Researcher: The target is the RteC protein from Dysgonomonas, possibly a single domain of it: MYCQKAIVVIGIELSLLEKHFCHPERFIKEQTLKSNLYVIPRSKDLGIVALVEIAESLFLSKGILNSEGKPASRKQIANIFELMFNVSFGDIYKKADEIYRRKPFNLTKALDALKFLLSKESRRRDEL

The starting nanobody, numbered sequentially like the target, is: QVQLVESGGGLVQPGGSLRLSCAASGSDSDVMIMGWYRQAPGKQRELVAHINYEGRTDYADSVKGRFTISRDNAKNTVYLQMNSLKPEDTAVYYCNEPPLFYDFDDDDYDEEYFSWGQGTQVTVSS

Here is the predicted structure of the unmutated complex.
């Protein structure tokens, strides 16, 4: 179970590697994917609240699929964000509900900020 | 770093109008969110209005319908049009820039993280 969270391809004479393992260790064993990325909670920049807003937006897109080819749940998407950034959202359903209680100006604050950053970089590149 | 310079304050009679300006300058003057706060003598600083880069606005209830915030992104300048002024609008008005991801619904953020101008005095008096 633990090894299945991180899968990698080992690319030297696969026949030799397959003989040494029942596959899991040679192909994925050593390279358990482990993020060393983090955000600072309640940061003046990017923080946990922004990650929750992004995760909720991806959930609403219906474009992140599970192994059955169906839209992934909020919890599944949130769990991946927590793994990727070494954070805890706590009760993701409560966190998602908090987004919709925001005042209109604040509803999409993180997405608006990310759009601004991308647009700013695009303008900078157009000046080159 | 951004530098914020307010202008347009002054003395006006009740019912009058003023227009405040705040120009952003410096190496990173392309600012996502700009806001106006005010502080009357003996009171805490309070939000008046803020505006994001796309022009979405929010106002304190005490100024809705009388004040209008706007911005000119080409000039990196934000304006506060203040109409129907009342004596209780007397205060020092400060322009600011909150952090990019600031949560205006969360009181846990410290305003110490904002960039502030020096302020401009507005006095409404008979």

Modeller: All structures and binding changes here are computed predictions, not experimental observations.

Researcher: What does N52E do in the binder's CDR2?

Modeller: Asn52 rests against the target's Phe105. With glutamate there, the variant ranks lower. Glu52 loses that contact and sits near the target's Asp112, where the two negative charges probably repel in this pose.

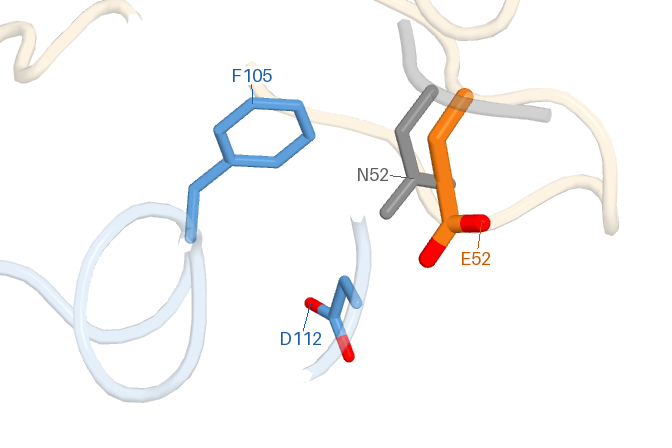
N52E beside the target's Phe105 and Asp112, with the old side chain gray, the new one orange and target residues blue. The close-ups each come from a single predicted structure, whose polar contacts are dashed; a bond that most other predictions lack is treated as absent in the text.

Researcher: How about D28T in CDR1 with I51W in CDR2?

Modeller: Asp28 forms a salt bridge with the target's Lys120, while Ile51 only grazes its Phe105. The pair is predicted to be severely damaging. No reliable binding arrangement emerges, so contacts cannot explain the result or apportion blame.

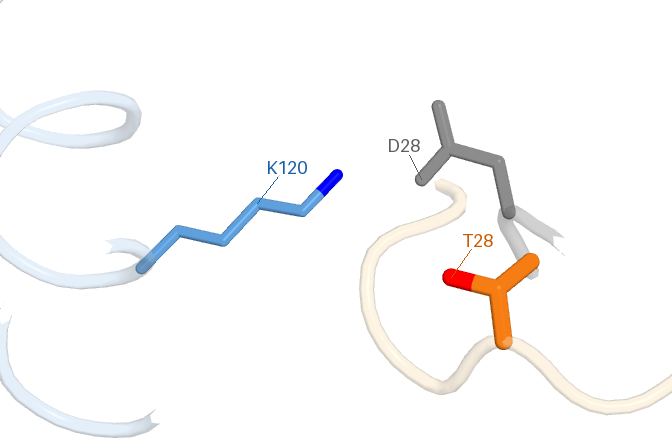
D28T near the target's Lys120, with the variant laid onto the earlier design's pose.

Researcher: And Y102Q with Y109Q, both in CDR3?

Modeller: Tyr102 brushes the target's Asn106 and Lys109. Tyr109 lies against target Ser43 and hydrogen-bonds to its backbone. These changes are predicted to weaken binding. Gln102 stays marginal and Gln109 makes no lasting contact, so losing the hold on Ser43 may be the cost.

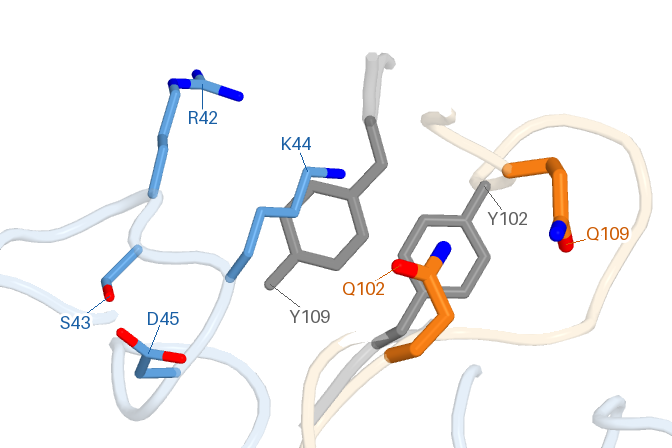
Y102Q and Y109Q with the target's Arg42, Ser43, Lys44 and Asp45.

Researcher: What about Y102N alone?

Modeller: It replaces that same lightly engaged tyrosine. This variant ranks higher and becomes the current lead. Asn102 merely skims the target's Ser43, Asp45, Val49 and Lys109, but the pose shifts, bringing binder Met32 against target Ala113 and binder Phe101 against target Leu117. The smaller side chain may let its neighbours settle better.

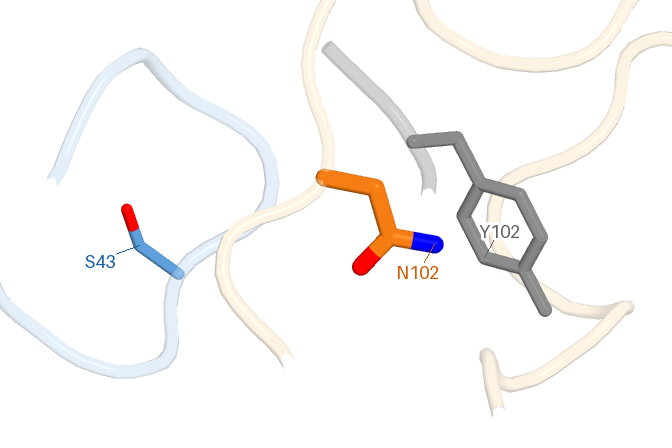
Y102N near the target's Ser43.

Researcher: Keeping Asn102, what happens with D105P and Y113D in CDR3?

Modeller: Asp105 now pairs with the target's Lys95 but also lies near its like-charged Glu98. Tyr113 leans on target Lys44. The combination is predicted to be advantageous, and both changes enter the current lead. Pro105 nestles against the target's Val49 and Glu98, with a backbone hydrogen bond to its Arg102. Asp113 keeps the Lys44 contact, and binder Asn102 gains a hydrogen bond to target Lys109. Less repulsion, a stiffer loop or an acid beside Lys44 could each contribute.

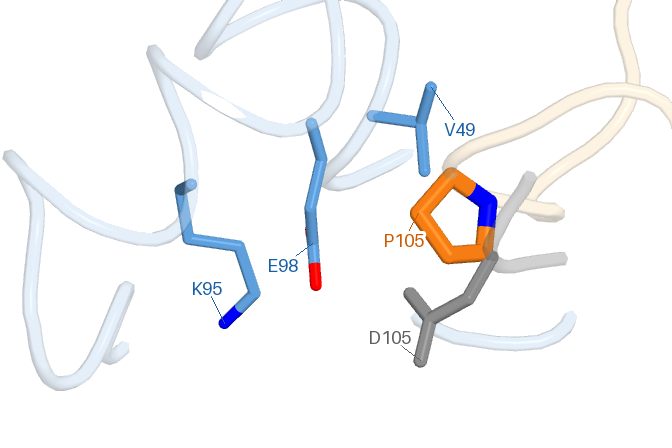
D105P with the target's Val49, Lys95 and Glu98.

Researcher: What does D28N do?

Modeller: It removes the charge that pairs with the target's Lys120. The change is predicted to be tolerated, ranking about level with the current lead, which keeps Asp28. Asn28 hydrogen-bonds to the same lysine, suggesting that a full charge is dispensable here.

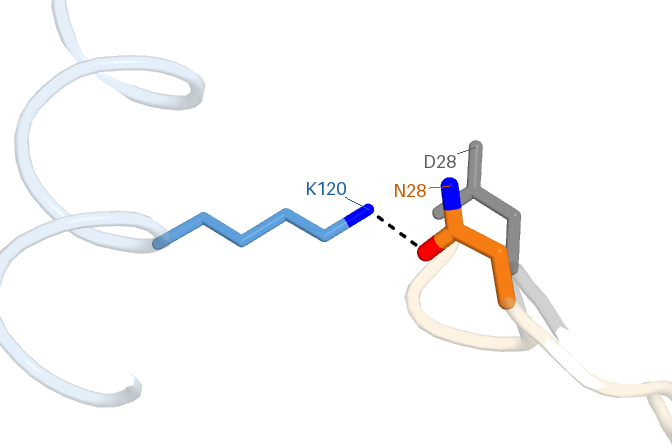
D28N beside the target's Lys120.

Researcher: Suppose M32L in CDR1 is combined with N52E?

Modeller: Met32 lies across the target's Asp112, Ala113 and Phe116, and Asn52 meets its Phe105. Together the changes are predicted to strengthen binding, and both join the current lead. Leu32 keeps methionine's partners. Glu52 now stays against Phe105, and binder Arg56 gains a hydrogen bond to that residue's backbone. Leucine may fit the helix face with less flexibility, but neither change can take the credit. N52E alone ranks lower in the starting design, so its effect may depend on context.

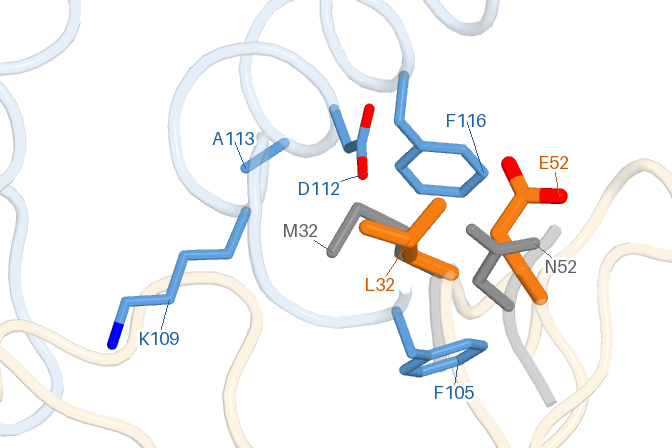
M32L and N52E with the target's Phe105, Lys109, Asp112, Ala113 and Phe116.

Researcher: How does D28Q fare alongside F104V in CDR3?

Modeller: Asp28 bridges to the target's Lys120. Phe104 touches target Ser43 and hydrogen-bonds through its backbone to target Lys109. The ranking is essentially unchanged, and the current lead stays. Gln28 has no stable partner, while Val104 keeps the backbone bond. Neither the salt bridge nor the ring appears essential.

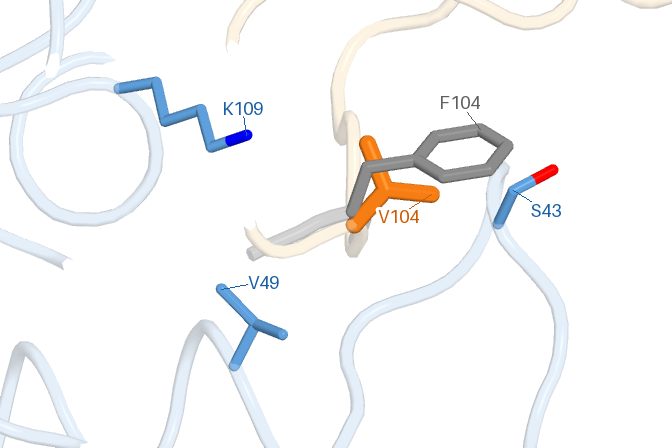
F104V with the target's Ser43, Val49 and Lys109.

Researcher: What about D30G in CDR1 with L100E in CDR3?

Modeller: Asp30 forms a salt bridge with the target's Arg123, and Leu100 covers its Ala113 and Leu117. This variant ranks below the current lead. Gly30 gives up the bridge, and Glu100 turns to the target's Phe116 and Lys120. Its new salt bridge with that lysine apparently cannot repay the combined loss of hydrophobic contact and the Arg123 pairing.

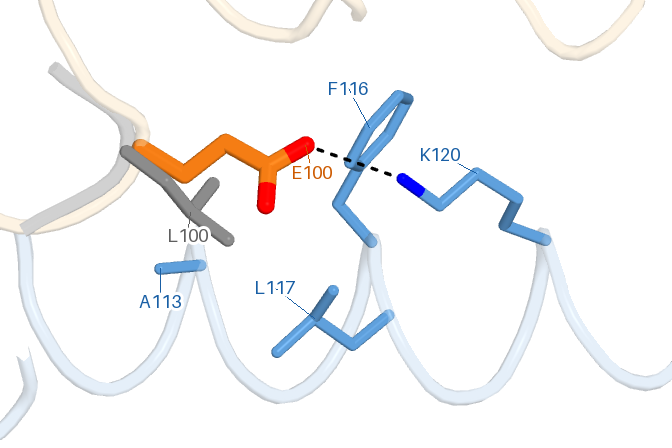
L100E with the target's Ala113, Phe116, Leu117 and Lys120.

Researcher: And L32V with P99E in CDR3?

Modeller: Leu32 sits on the target's Asp112, Ala113 and Phe116, and Pro99 rests against its Lys44. Predicted binding weakens sharply. The variant has no dependable pose, so any explanation is tentative: valine may be too short, or losing proline may loosen CDR3.

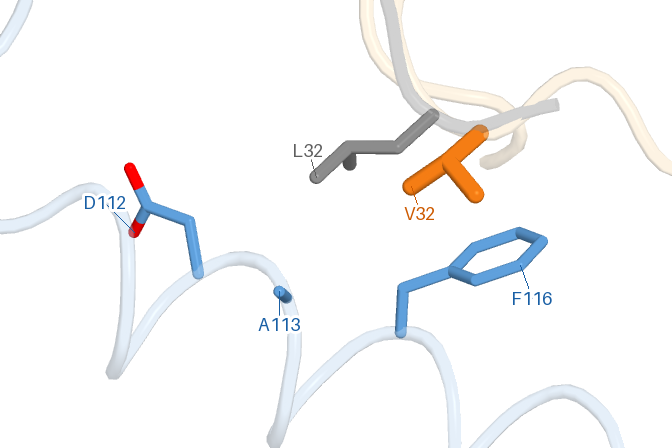
L32V with the target's Asp112, Ala113 and Phe116.

Researcher: What happens with D103F in CDR3?

Modeller: Asp103 hydrogen-bonds to the backbone of the target's Gly47, Ile48, Val49 and Ala50, where a loop becomes a helix. Its own backbone pairs with target Ser43. The change is predicted to be highly damaging. The pose shifts, and Phe103 lands on the target's Phe105 and Lys109. Aspartate probably caps the helix by accepting hydrogen bonds from exposed backbone NH groups, which a phenyl ring cannot do.

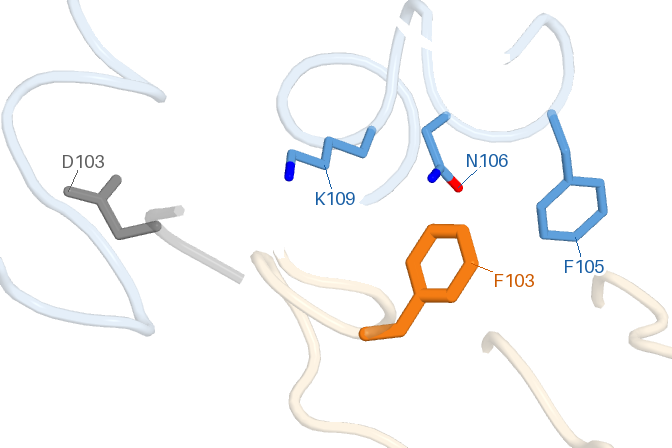
D103F with the target's Phe105, Asn106 and Lys109, with the old binder laid onto the new pose.

Researcher: How do L32P and L100P fare together?

Modeller: Both leucines meet the target's Ala113, with Leu32 also reaching its Asp112 and Phe116, and Leu100 its Leu117. The variant ranks far lower. Pro32 retains only Phe116 and Pro100 only Ala113, while binder Asp103 loses part of its hold on the target backbone. The prolines probably cover less of the helix and may distort their loops.

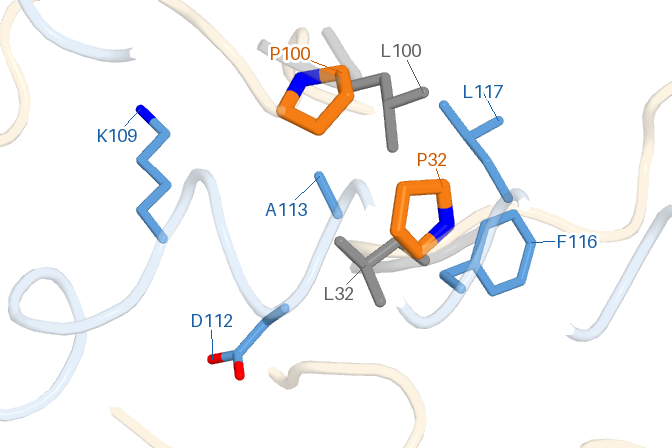
L32P and L100P with the target's Lys109, Asp112, Ala113, Phe116 and Leu117.

Researcher: What about D28Y with L100G?

Modeller: These replace the partner of target Lys120 and the side chain covering target Ala113 and Leu117. Binding is predicted to be much weaker. Tyr28 and Gly100 make only glancing contacts. Since other changes at position 28 are tolerated, the missing leucine is the likelier cause, though tyrosine could contribute.

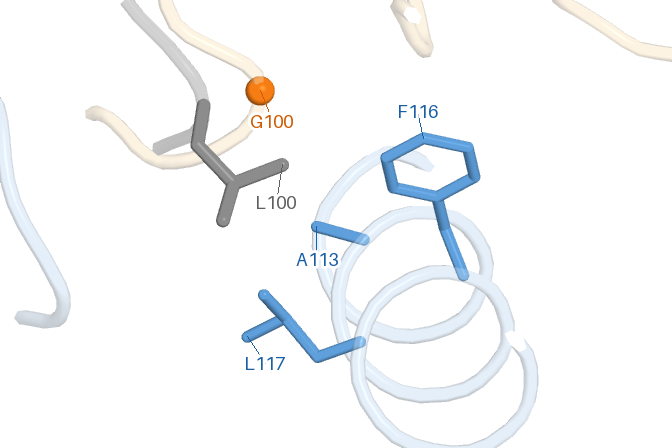
L100G with the target's Ala113, Phe116 and Leu117.

Researcher: And L100W with N102Y?

Modeller: Leu100 occupies that same nonpolar patch, and Asn102 holds the target's Lys109 through side-chain and backbone hydrogen bonds. The pair ranks well below the current lead. Trp100 reaches the target's Ala113, Phe116 and Leu117, but Tyr102 keeps only the backbone bond. The pose shifts and binder Asp103 leaves target Ser43. The added bulk may displace the loop, although either change could be responsible.

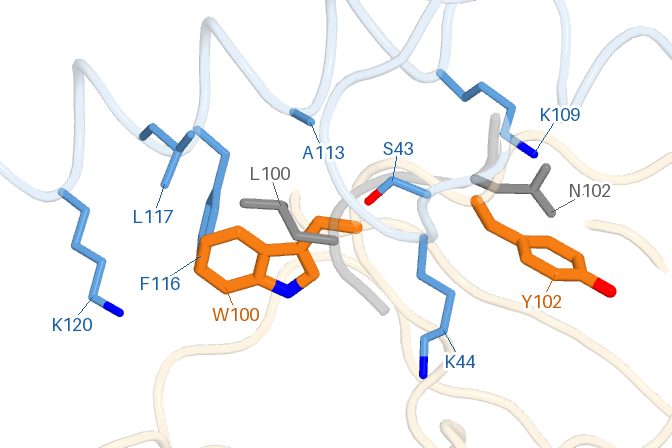
L100W and N102Y with the target's Ser43, Lys44, Lys109, Ala113, Phe116, Leu117 and Lys120.

Researcher: What do N102R and D107E do in CDR3?

Modeller: Asn102 engages the target's Lys109. Asp107 lies against the target's Arg102 and Lys103, hydrogen-bonding to the latter's backbone and to target Asn106. The changes are predicted to be damaging. The binder's new arginine still touches Lys109 and gains a hydrogen bond to Asn106, but Glu107 only brushes Lys103 and Asn106. Glutamate may be too long for aspartate's bonding geometry, and arginine brings positive charge to a basic region.

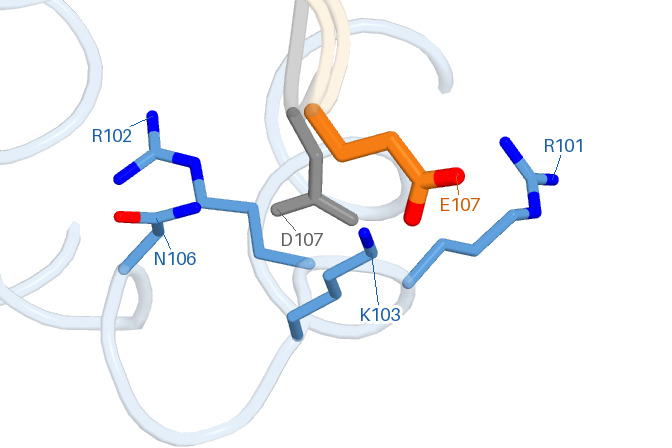
D107E with the target's Arg101, Arg102, Lys103 and Asn106.

Researcher: How about L32K?

Modeller: Leu32 spans the target's Asp112, Ala113 and Phe116. With lysine, the variant ranks lower. Lys32 touches the same residues but forms no salt bridge with Asp112, and binder Ile33 loses target Phe105. A charge on this largely nonpolar patch probably costs hydration without adequate return.

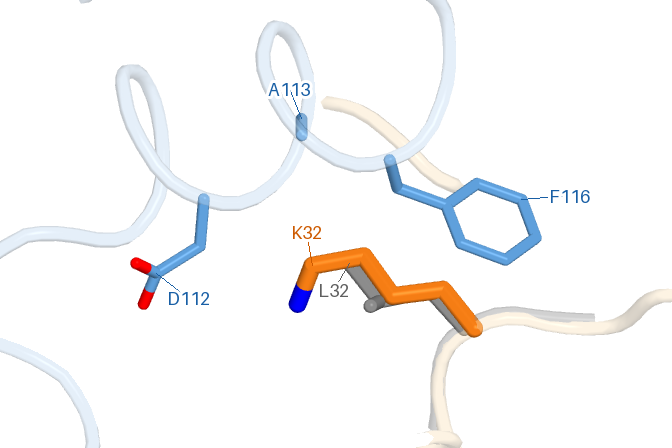
L32K with the target's Asp112, Ala113 and Phe116.

Researcher: Which design is best overall?

Modeller: The one carrying M32L, N52E, Y102N, D105P and Y113D ranks far above the start, with a confidently predicted interface.

Its sequence is: QVQLVESGGGLVQPGGSLRLSCAASGSDSDVLIMGWYRQAPGKQRELVAHIEYEGRTDYADSVKGRFTISRDNAKNTVYLQMNSLKPEDTAVYYCNEPPLFNDFPDDDYDEEDFSWGQGTQVTVSS

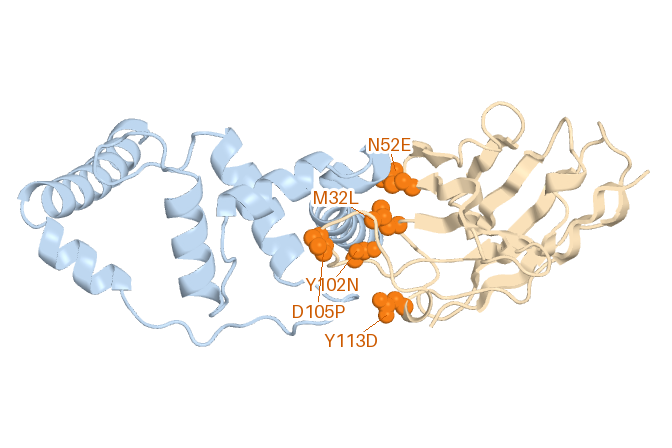
The whole final complex, with the target pale blue, the binder pale orange and side chains that differ from the start as orange spheres.

Researcher: What does this target want from a binder?

Modeller: The predictions favor hydrophobic cover for the target's helix around Ala113, Phe116 and Leu117, supplied by leucines at binder positions 32 and 100. Binder Phe101 and Tyr53 extend that cover, and CDR2 surrounds target Phe105, though no variant tests the two aromatics.

In CDR3, they favor short polar side chains: Asp103 at the start of the target helix following Gly47, Asn102 beside target Lys109, and probably Asp107 near target Lys103 and Asn106. The binder's Pro105 and Asp113 are favored as a pair, and Glu52 in company with Leu32. Binder positions 28 and 104 look more forgiving.

The predictions argue against an aromatic at binder position 103, bulk at 102 and lysine at 32. Less directly, since the changes come in pairs, they discourage shrinking either leucine, adding charge or bulk at 100, and replacing Pro99.